Q: What surface of the target does this nanobody cover?

A: It lies across strands, a helix and nearby loop residues of a bacterial YgiT-type zinc finger domain-containing protein. All structures and outcomes here are predictions, with no affinity measurements behind them.

Q: The target sequence is: MKCVICKLGETRPGTATITLSRDGTTLVVKGVPASVCANCGEEYVDEGTAARLLRTAEEAARAGVQVDVREYVAA

The starting nanobody is: QVQLVESGGGLVQAGGSLRLSCAASGRISPTYTMGWYRQAPGKQRELVAAIAGEHFTNYGDFVKGRFTISRGNAKNTVYLQMNSLSVEDTAVYYCAARKYAFNIDRLRNPNRWQYWGQGTQVTVSS

Modelled complex:
């Protein structure tokens, strides 16, 4: 798709390392499927991936995780 | 396309409270990141608050716990509860939205937002 931030590049399939932080919890998830702008590097995840990442980070925060690094696990 | 409509602005005495609302029209995903900016005369737009999902929030440094961003039940509406208002909070308040992307700290840059509302005036009198 055309990048909605820089409006110059096209996005292409790739992966991203995503850091999620809340209330003393930091979760780093590697290998997340993403569309990446070839011009500005902006990273987009689809709605299902975003919802999964947010849910995972919420669970980690409730469990009292301070810092964790994981690989993305596709359903 | 997404259209954003702010409401709830107005005149309030210092120390008072207001609740701003932003309704997204069109087909907006519940996972869109939404937020509030403000712009006082002669100043740059500055981030007030951003929310991703239900609980991942970021606030401008000037907020100091006085404001709270939240999402409505349908997740296409966001609210900004503003307490302990002072004259320095007088500004036009803008709702903004974008397709979900990570690193909420980058959202302090107004160029990182896709859609903007028309703004609602908040005026705090002493």
């Amino acid at each position: 798709m055309k990048c909605v931030i820089c409006k110059l590049g096209e996005t292409r399939p790739g992966t991203a390392t995503i850091t999620l932080s809340r209330d003393g919890t930091t979760l780093v998830v590697k290998g997340v499927p993403a569309s990446v702008c070839a011009n500005c590097g902006e990273e987009y995840v689809d709605e299902g991936t975003a919802a999964r990442l947010l849910r995972t980070a919420e669970e980690a925060a409730r469990a009292g995780v301070q810092v964790d690094v994981r690989e993305y696990v596709a359903a | 396309q997404v259209q954003l409509v702010e409401s709830g602005g107005g005149l309030v005495q210092a120390g008072g409270s207001l609740r701003l609302s932003c309704a997204a029209s069109g087909r907006i995903s519940p996972t869109y990141t939404m937020g509030w900016y403000r712009q006082a005369p002669g100043k740059q737009r500055e981030l007030v608050a951003a929310i991703a999902g239900e609980h991942f929030t970021n606030y401008g440094d000037f907020v100091k716990g006085r404001f709270t961003i939240s999402r409505g039940n349908a997740k296409n509406t966001v609210y900004l509860q503003m307490n302990s208002l002072s004259v320095e909070d007088t500004a036009v308040y803008y709702c903004a939205a974008r397709k979900y992307a990570f690193n909420i700290d980058r959202l302090r840059n107004p160029n990182r937002w896709q859609y903007w509302g028309q703004g609602t005036q908040v005026t705090v009198s002493s």

Numbering runs sequentially along each chain, not by an antibody scheme. What do the nanobody mutations R98Y and F102Y do?

A: In CDR3, R98 touches target I5 and forms a salt bridge with E42, while F102 rests on target I18, L20, V45 and A50. Predicted affinity falls, and no reliable pose emerges. Losing the charge pair or bringing a hydroxyl onto a nonpolar patch could be responsible.

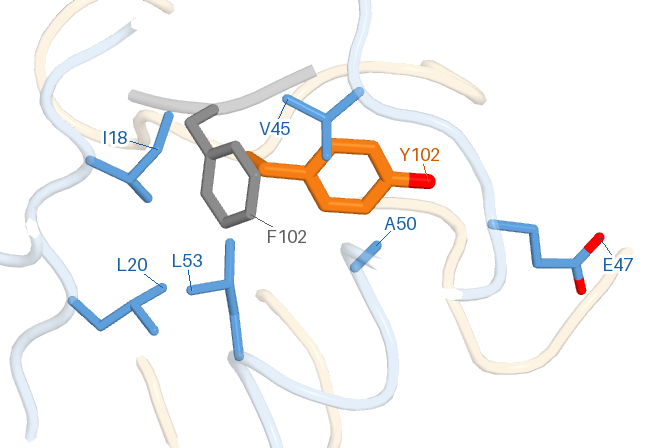
F102Y near target I18, L20, V45 and A50, with the old side chain gray, the new one orange and target residues blue. Dashes in these pictures mark polar contacts in a single prediction; the discussion ignores those that don't recur across predictions.

Q: What about S29Y, R98W and F102W?

A: This step changes the same CDR3 positions plus CDR1's S29, which hydrogen-bonds to target E47. Predicted affinity falls. The pose is uncertain, but bulky rings may crowd the interface while sacrificing polar contacts.

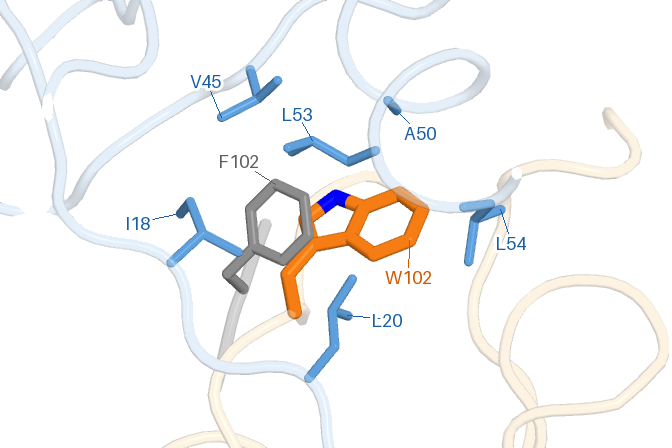
F102W near target I18, L20, L53 and L54.

Q: And F56R with Y100E?

A: F56 in CDR2 lies against target S21, R22, L54 and A57, and Y100 in CDR3 against target V45 and A50. The pair lowers predicted affinity and leaves no dependable pose. Charges probably suit these largely nonpolar contacts poorly.

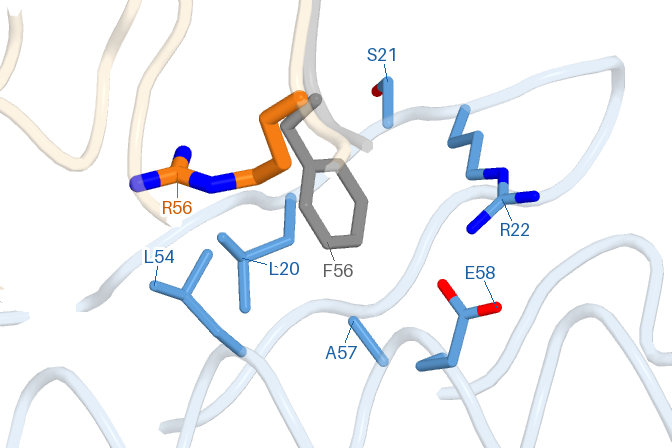
F56R, laid onto the earlier design's pose, near target R22, L54 and A57.

Q: How do T31L, Y100R and F102K fare?

A: T31 in CDR1 touches target E47 and A51, while Y100 and F102 share target V45 and A50. Again predicted affinity falls, without a trustworthy pose. The cost of burying positive charges is one plausible cause.

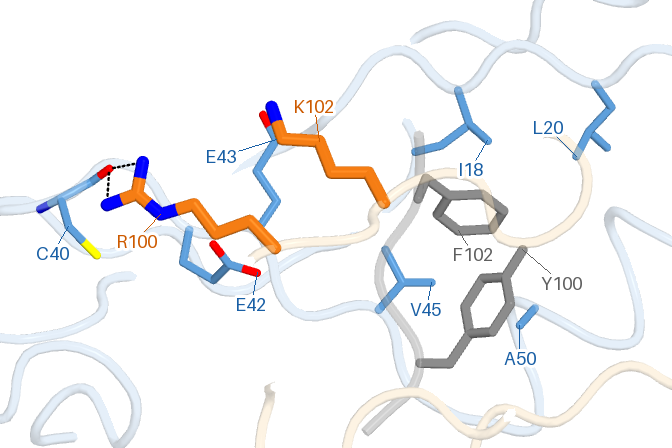
F102K and Y100R near target I18, E42, E43 and V45.

Q: What happens with K99N and F102Q?

A: K99 in CDR3 has no steady partner, and F102 covers the target's nonpolar patch. Predicted affinity holds about level, so the starting design stays. N99 hydrogen-bonds to target E42 and the E43 backbone and touches Y44, while Q102 meets target T19 and L20. The new polar contacts may offset the lost ring.

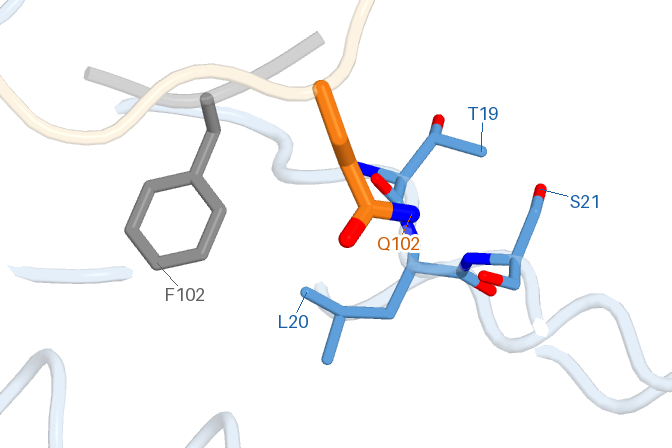
F102Q near target T19, L20 and S21, with the old binder laid onto the new pose.

Q: What about A101M, F102I and D105Y?

A: Of these CDR3 residues, only F102 has steady contacts, on that same patch. Predicted affinity rises, making this the best design so far. M101 now covers target I18, V45, A50, L53 and L54, while I102 makes only glancing contact. Y105 rests on target T19 and hydrogen-bonds to S21. Flexible methionine seems to take over the ring's hydrophobic role, though its effect is not isolated.

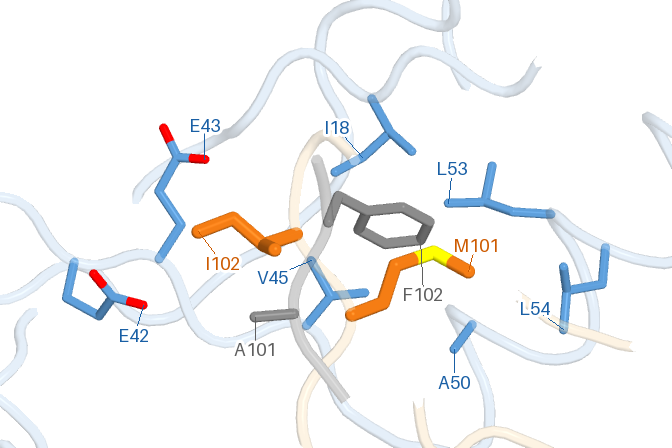
F102I and A101M near target I18, V45, L53 and L54.

Q: From there, what do N103Y and R112E do?

A: In CDR3, N103 grazes target T17, I18 and T19, and R112 forms a salt bridge with target E42. Predicted affinity falls sharply. No pose is convincing, but reversing the charge likely turns attraction to E42 into repulsion.

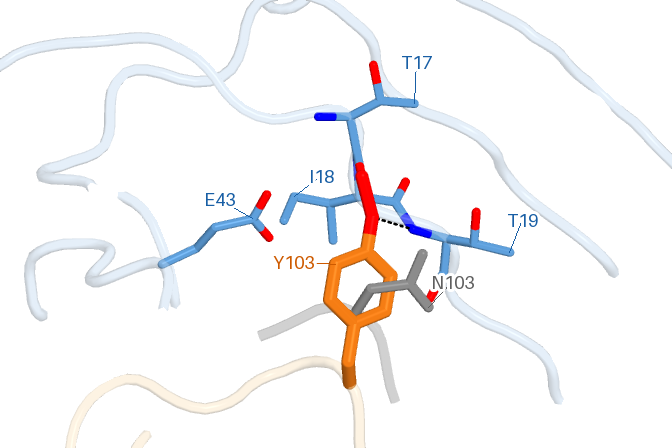
N103Y near target T17, I18 and T19.

Q: And S29N with N103M?

A: S29 hydrogen-bonds to target E47, and N103 skims the target strand around T17. This step lowers predicted affinity. N29 keeps the bond and M103 touches T17, but binder Y105 loses target T19. Methionine may be a poor partner for a strand's polar backbone.

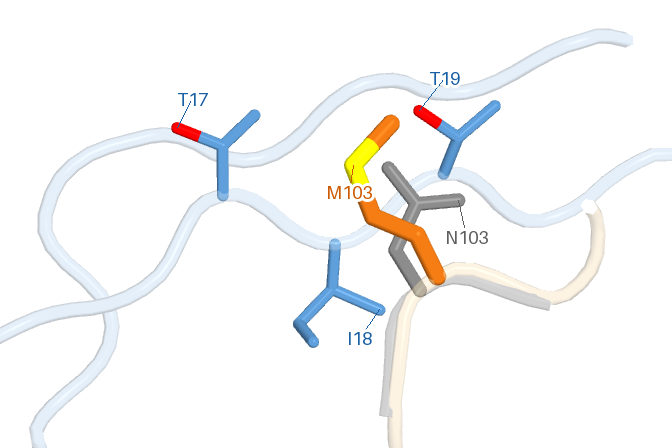
N103M beside target T17, I18 and T19.

Q: What comes of A52I and I104L?

A: A52 in CDR2 only brushes target L20 and L54, as I104 in CDR3 does target T19. Predicted affinity rises, and both mutations carry forward. I52 sits against target L54, L104 has no steady contact, and binder N103 gains contact with target I18 and a hydrogen bond to the T19 backbone. Fuller packing on the helix, a better seated loop, or both could explain it.

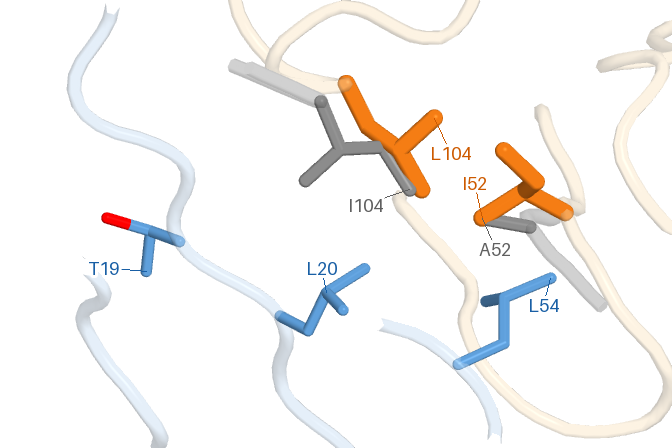
A52I and I104L with target T19, L20 and L54.

Q: How about I102H and N103S?

A: I102 lightly touches target I18 and E42. N103 contacts target I18 and hydrogen-bonds to the T17 and T19 backbone. Predicted affinity rises, giving a new best design so far. H102 lies against target I18 and E43 and hydrogen-bonds to E43, while S103 nestles against target T19 and keeps that backbone bond. Histidine may suit this border between nonpolar and acidic surface.

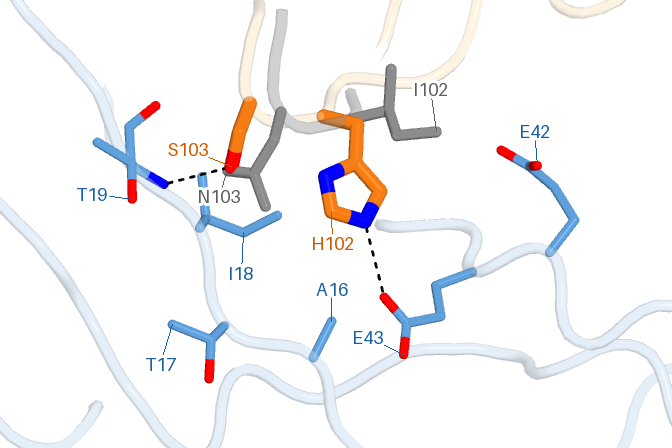
N103S and I102H near target I18, T19 and E43.

Q: What do S29M, G53Y and L104Q do?

A: S29 bonds to target E47, G53 in CDR2 just reaches target L54, and L104 grazes target T19. The fall in predicted affinity is large. Y53 meets target L54 and E58 and Q104 stays peripheral, but M29 loses the hydrogen bond, and binder H102 loses target I18 and its bond to E43. A ring replacing glycine may shift the neighboring loops.

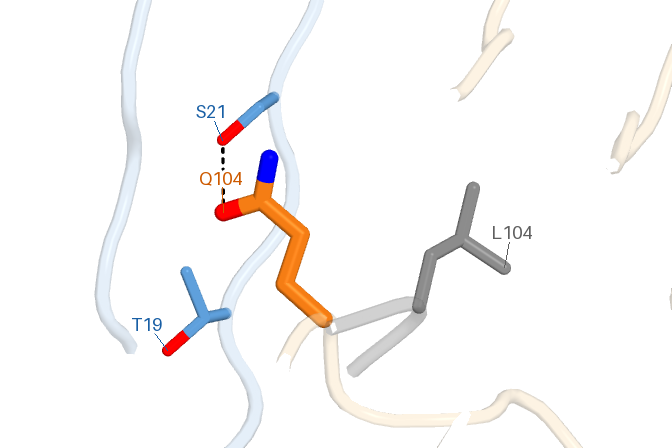
L104Q near target T19 and S21.

Q: And Y100L, H102F and N111I?

A: Y100 now touches target M1 and Y44, H102 engages target I18 and E43, and N111 in CDR3 brushes target I5. Predicted affinity falls steeply, with the pose unresolved. Phenylalanine cannot make histidine's hydrogen bond, which may be part of the cost.

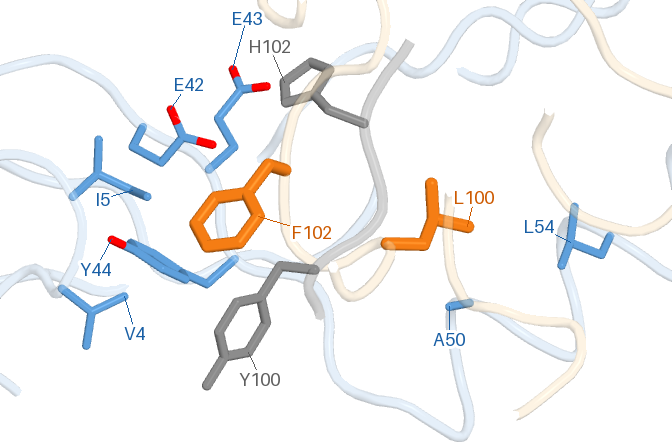
H102F and Y100L near target E42, E43 and Y44.

Q: What about S103N with R106Y?

A: S103 bonds to the target T19 backbone, and R106 in CDR3 forms a salt bridge with target E43. Predicted affinity falls a long way. N103 bonds to the backbone of target T17 and T19, but Y106 finds no steady partner, and binder H102 and Y105 lose target I18 and T19, respectively. Both the missing charge pair and looser packing probably matter.

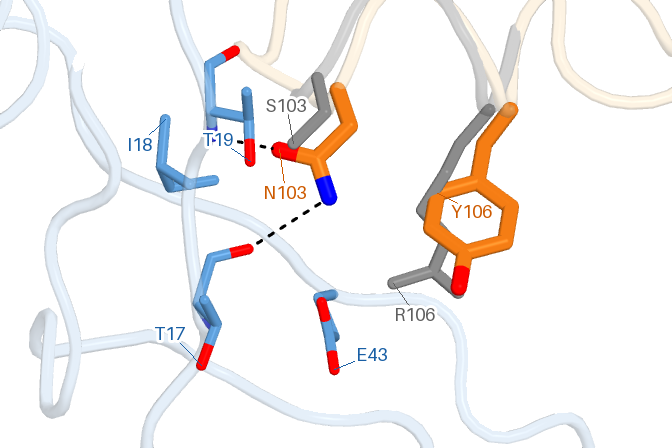
S103N and R106Y near target T17, T19 and E43.

Q: And S103N with H55G?

A: S103 sits on target T19, and H55 in CDR2 leans on target R22. Here too predicted affinity falls sharply. G55 hardly reaches R22, and binder E54 comes close to the like-charged target E58. N103 makes the same backbone bonds, and the same packing by binder H102 and Y105 disappears, hinting that asparagine unsettles this version of the loop.

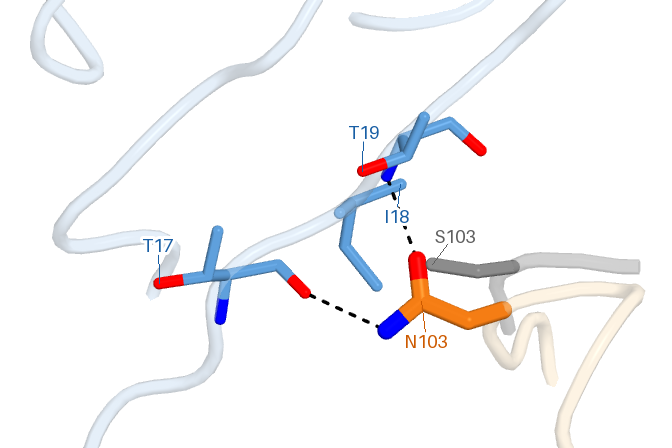
S103N beside target T17, I18 and T19.

Q: How do H102I and Q114E fare?

A: H102 contacts target I18 and E43, and Q114 in CDR3 touches target V4. Predicted affinity falls. E114 still meets V4, but I102 makes only faint contact and cannot bond to E43 through its side chain. That fits a preference for histidine, though the added charge could contribute.

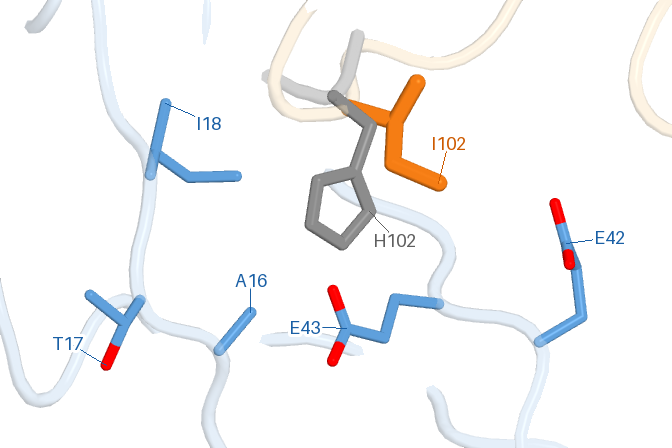
H102I near target I18, E42 and E43.

Q: What happens with T31R, H55I and Y105T?

A: T31 rests on target E47, A50 and A51, H55 on target R22, and Y105 on target T19. A large fall in predicted affinity follows. R31 gains a salt bridge to E47 and I55 touches target R22 and E58, but T105 has no steady contact, and binder F56 and M101 lose target R22 and I18, respectively. Lost packing may outweigh the new charge pair.

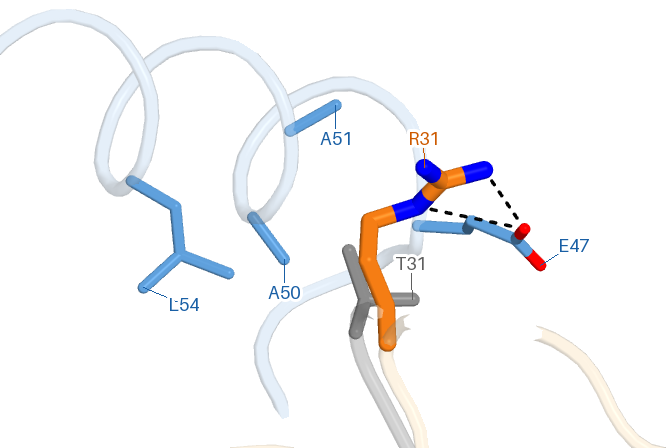
T31R near target E47, A50, A51 and L54.

Q: And H55Y with R98N?

A: H55 touches target R22, and R98 pairs with target E42. Predicted affinity falls heavily. Y55 spreads over target R22, E58 and A61, but N98 has no steady partner, and binder H102 shifts from target I18 and E43 to E42. Removing the salt bridge is a likely contributor.

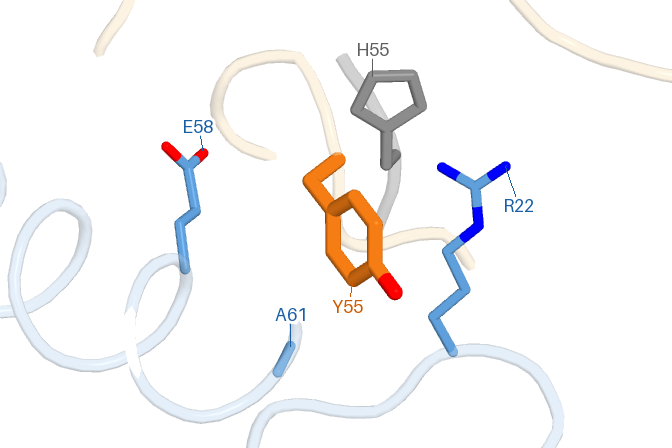
H55Y near target R22, E58 and A61.

Q: Which design is best overall?

A: The one carrying A52I, A101M, F102H, N103S, I104L and D105Y. Its predicted affinity is far above that of the start, and its interface is modelled with confidence.

Its sequence is: QVQLVESGGGLVQAGGSLRLSCAASGRISPTYTMGWYRQAPGKQRELVAAIIGEHFTNYGDFVKGRFTISRGNAKNTVYLQMNSLSVEDTAVYYCAARKYMHSLYRLRNPNRWQYWGQGTQVTVSS

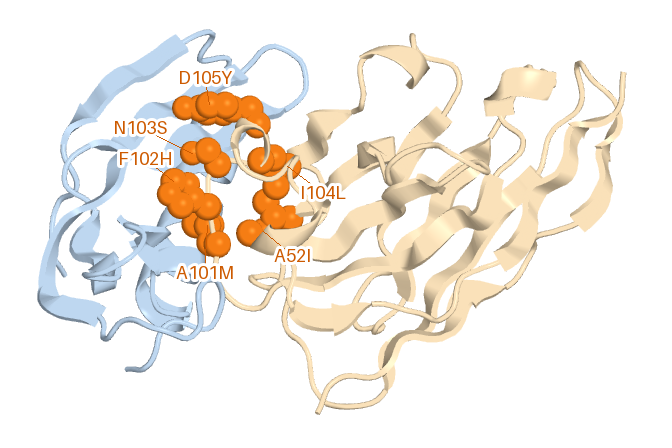
The whole final complex, with the target pale blue, the binder pale orange and side chains that differ from the start as orange spheres.

Q: What does this target want from a binder?

A: The predictions favor hydrophobic side chains at binder I52, F56 and M101, together covering target I18, L20 and the helix around L54. They favor arginines at binder 98, 106 and 112 facing target E42 and E43, hydrogen-bonding histidine at 102, small polar serines at 29 and 103, and tyrosines at 100 and 105. Because mutations come in groups, individual roles remain inferences. The pattern argues against removing those arginines, putting charges on the nonpolar patch, or adding bulk that gains local contact while displacing the rest of the interface.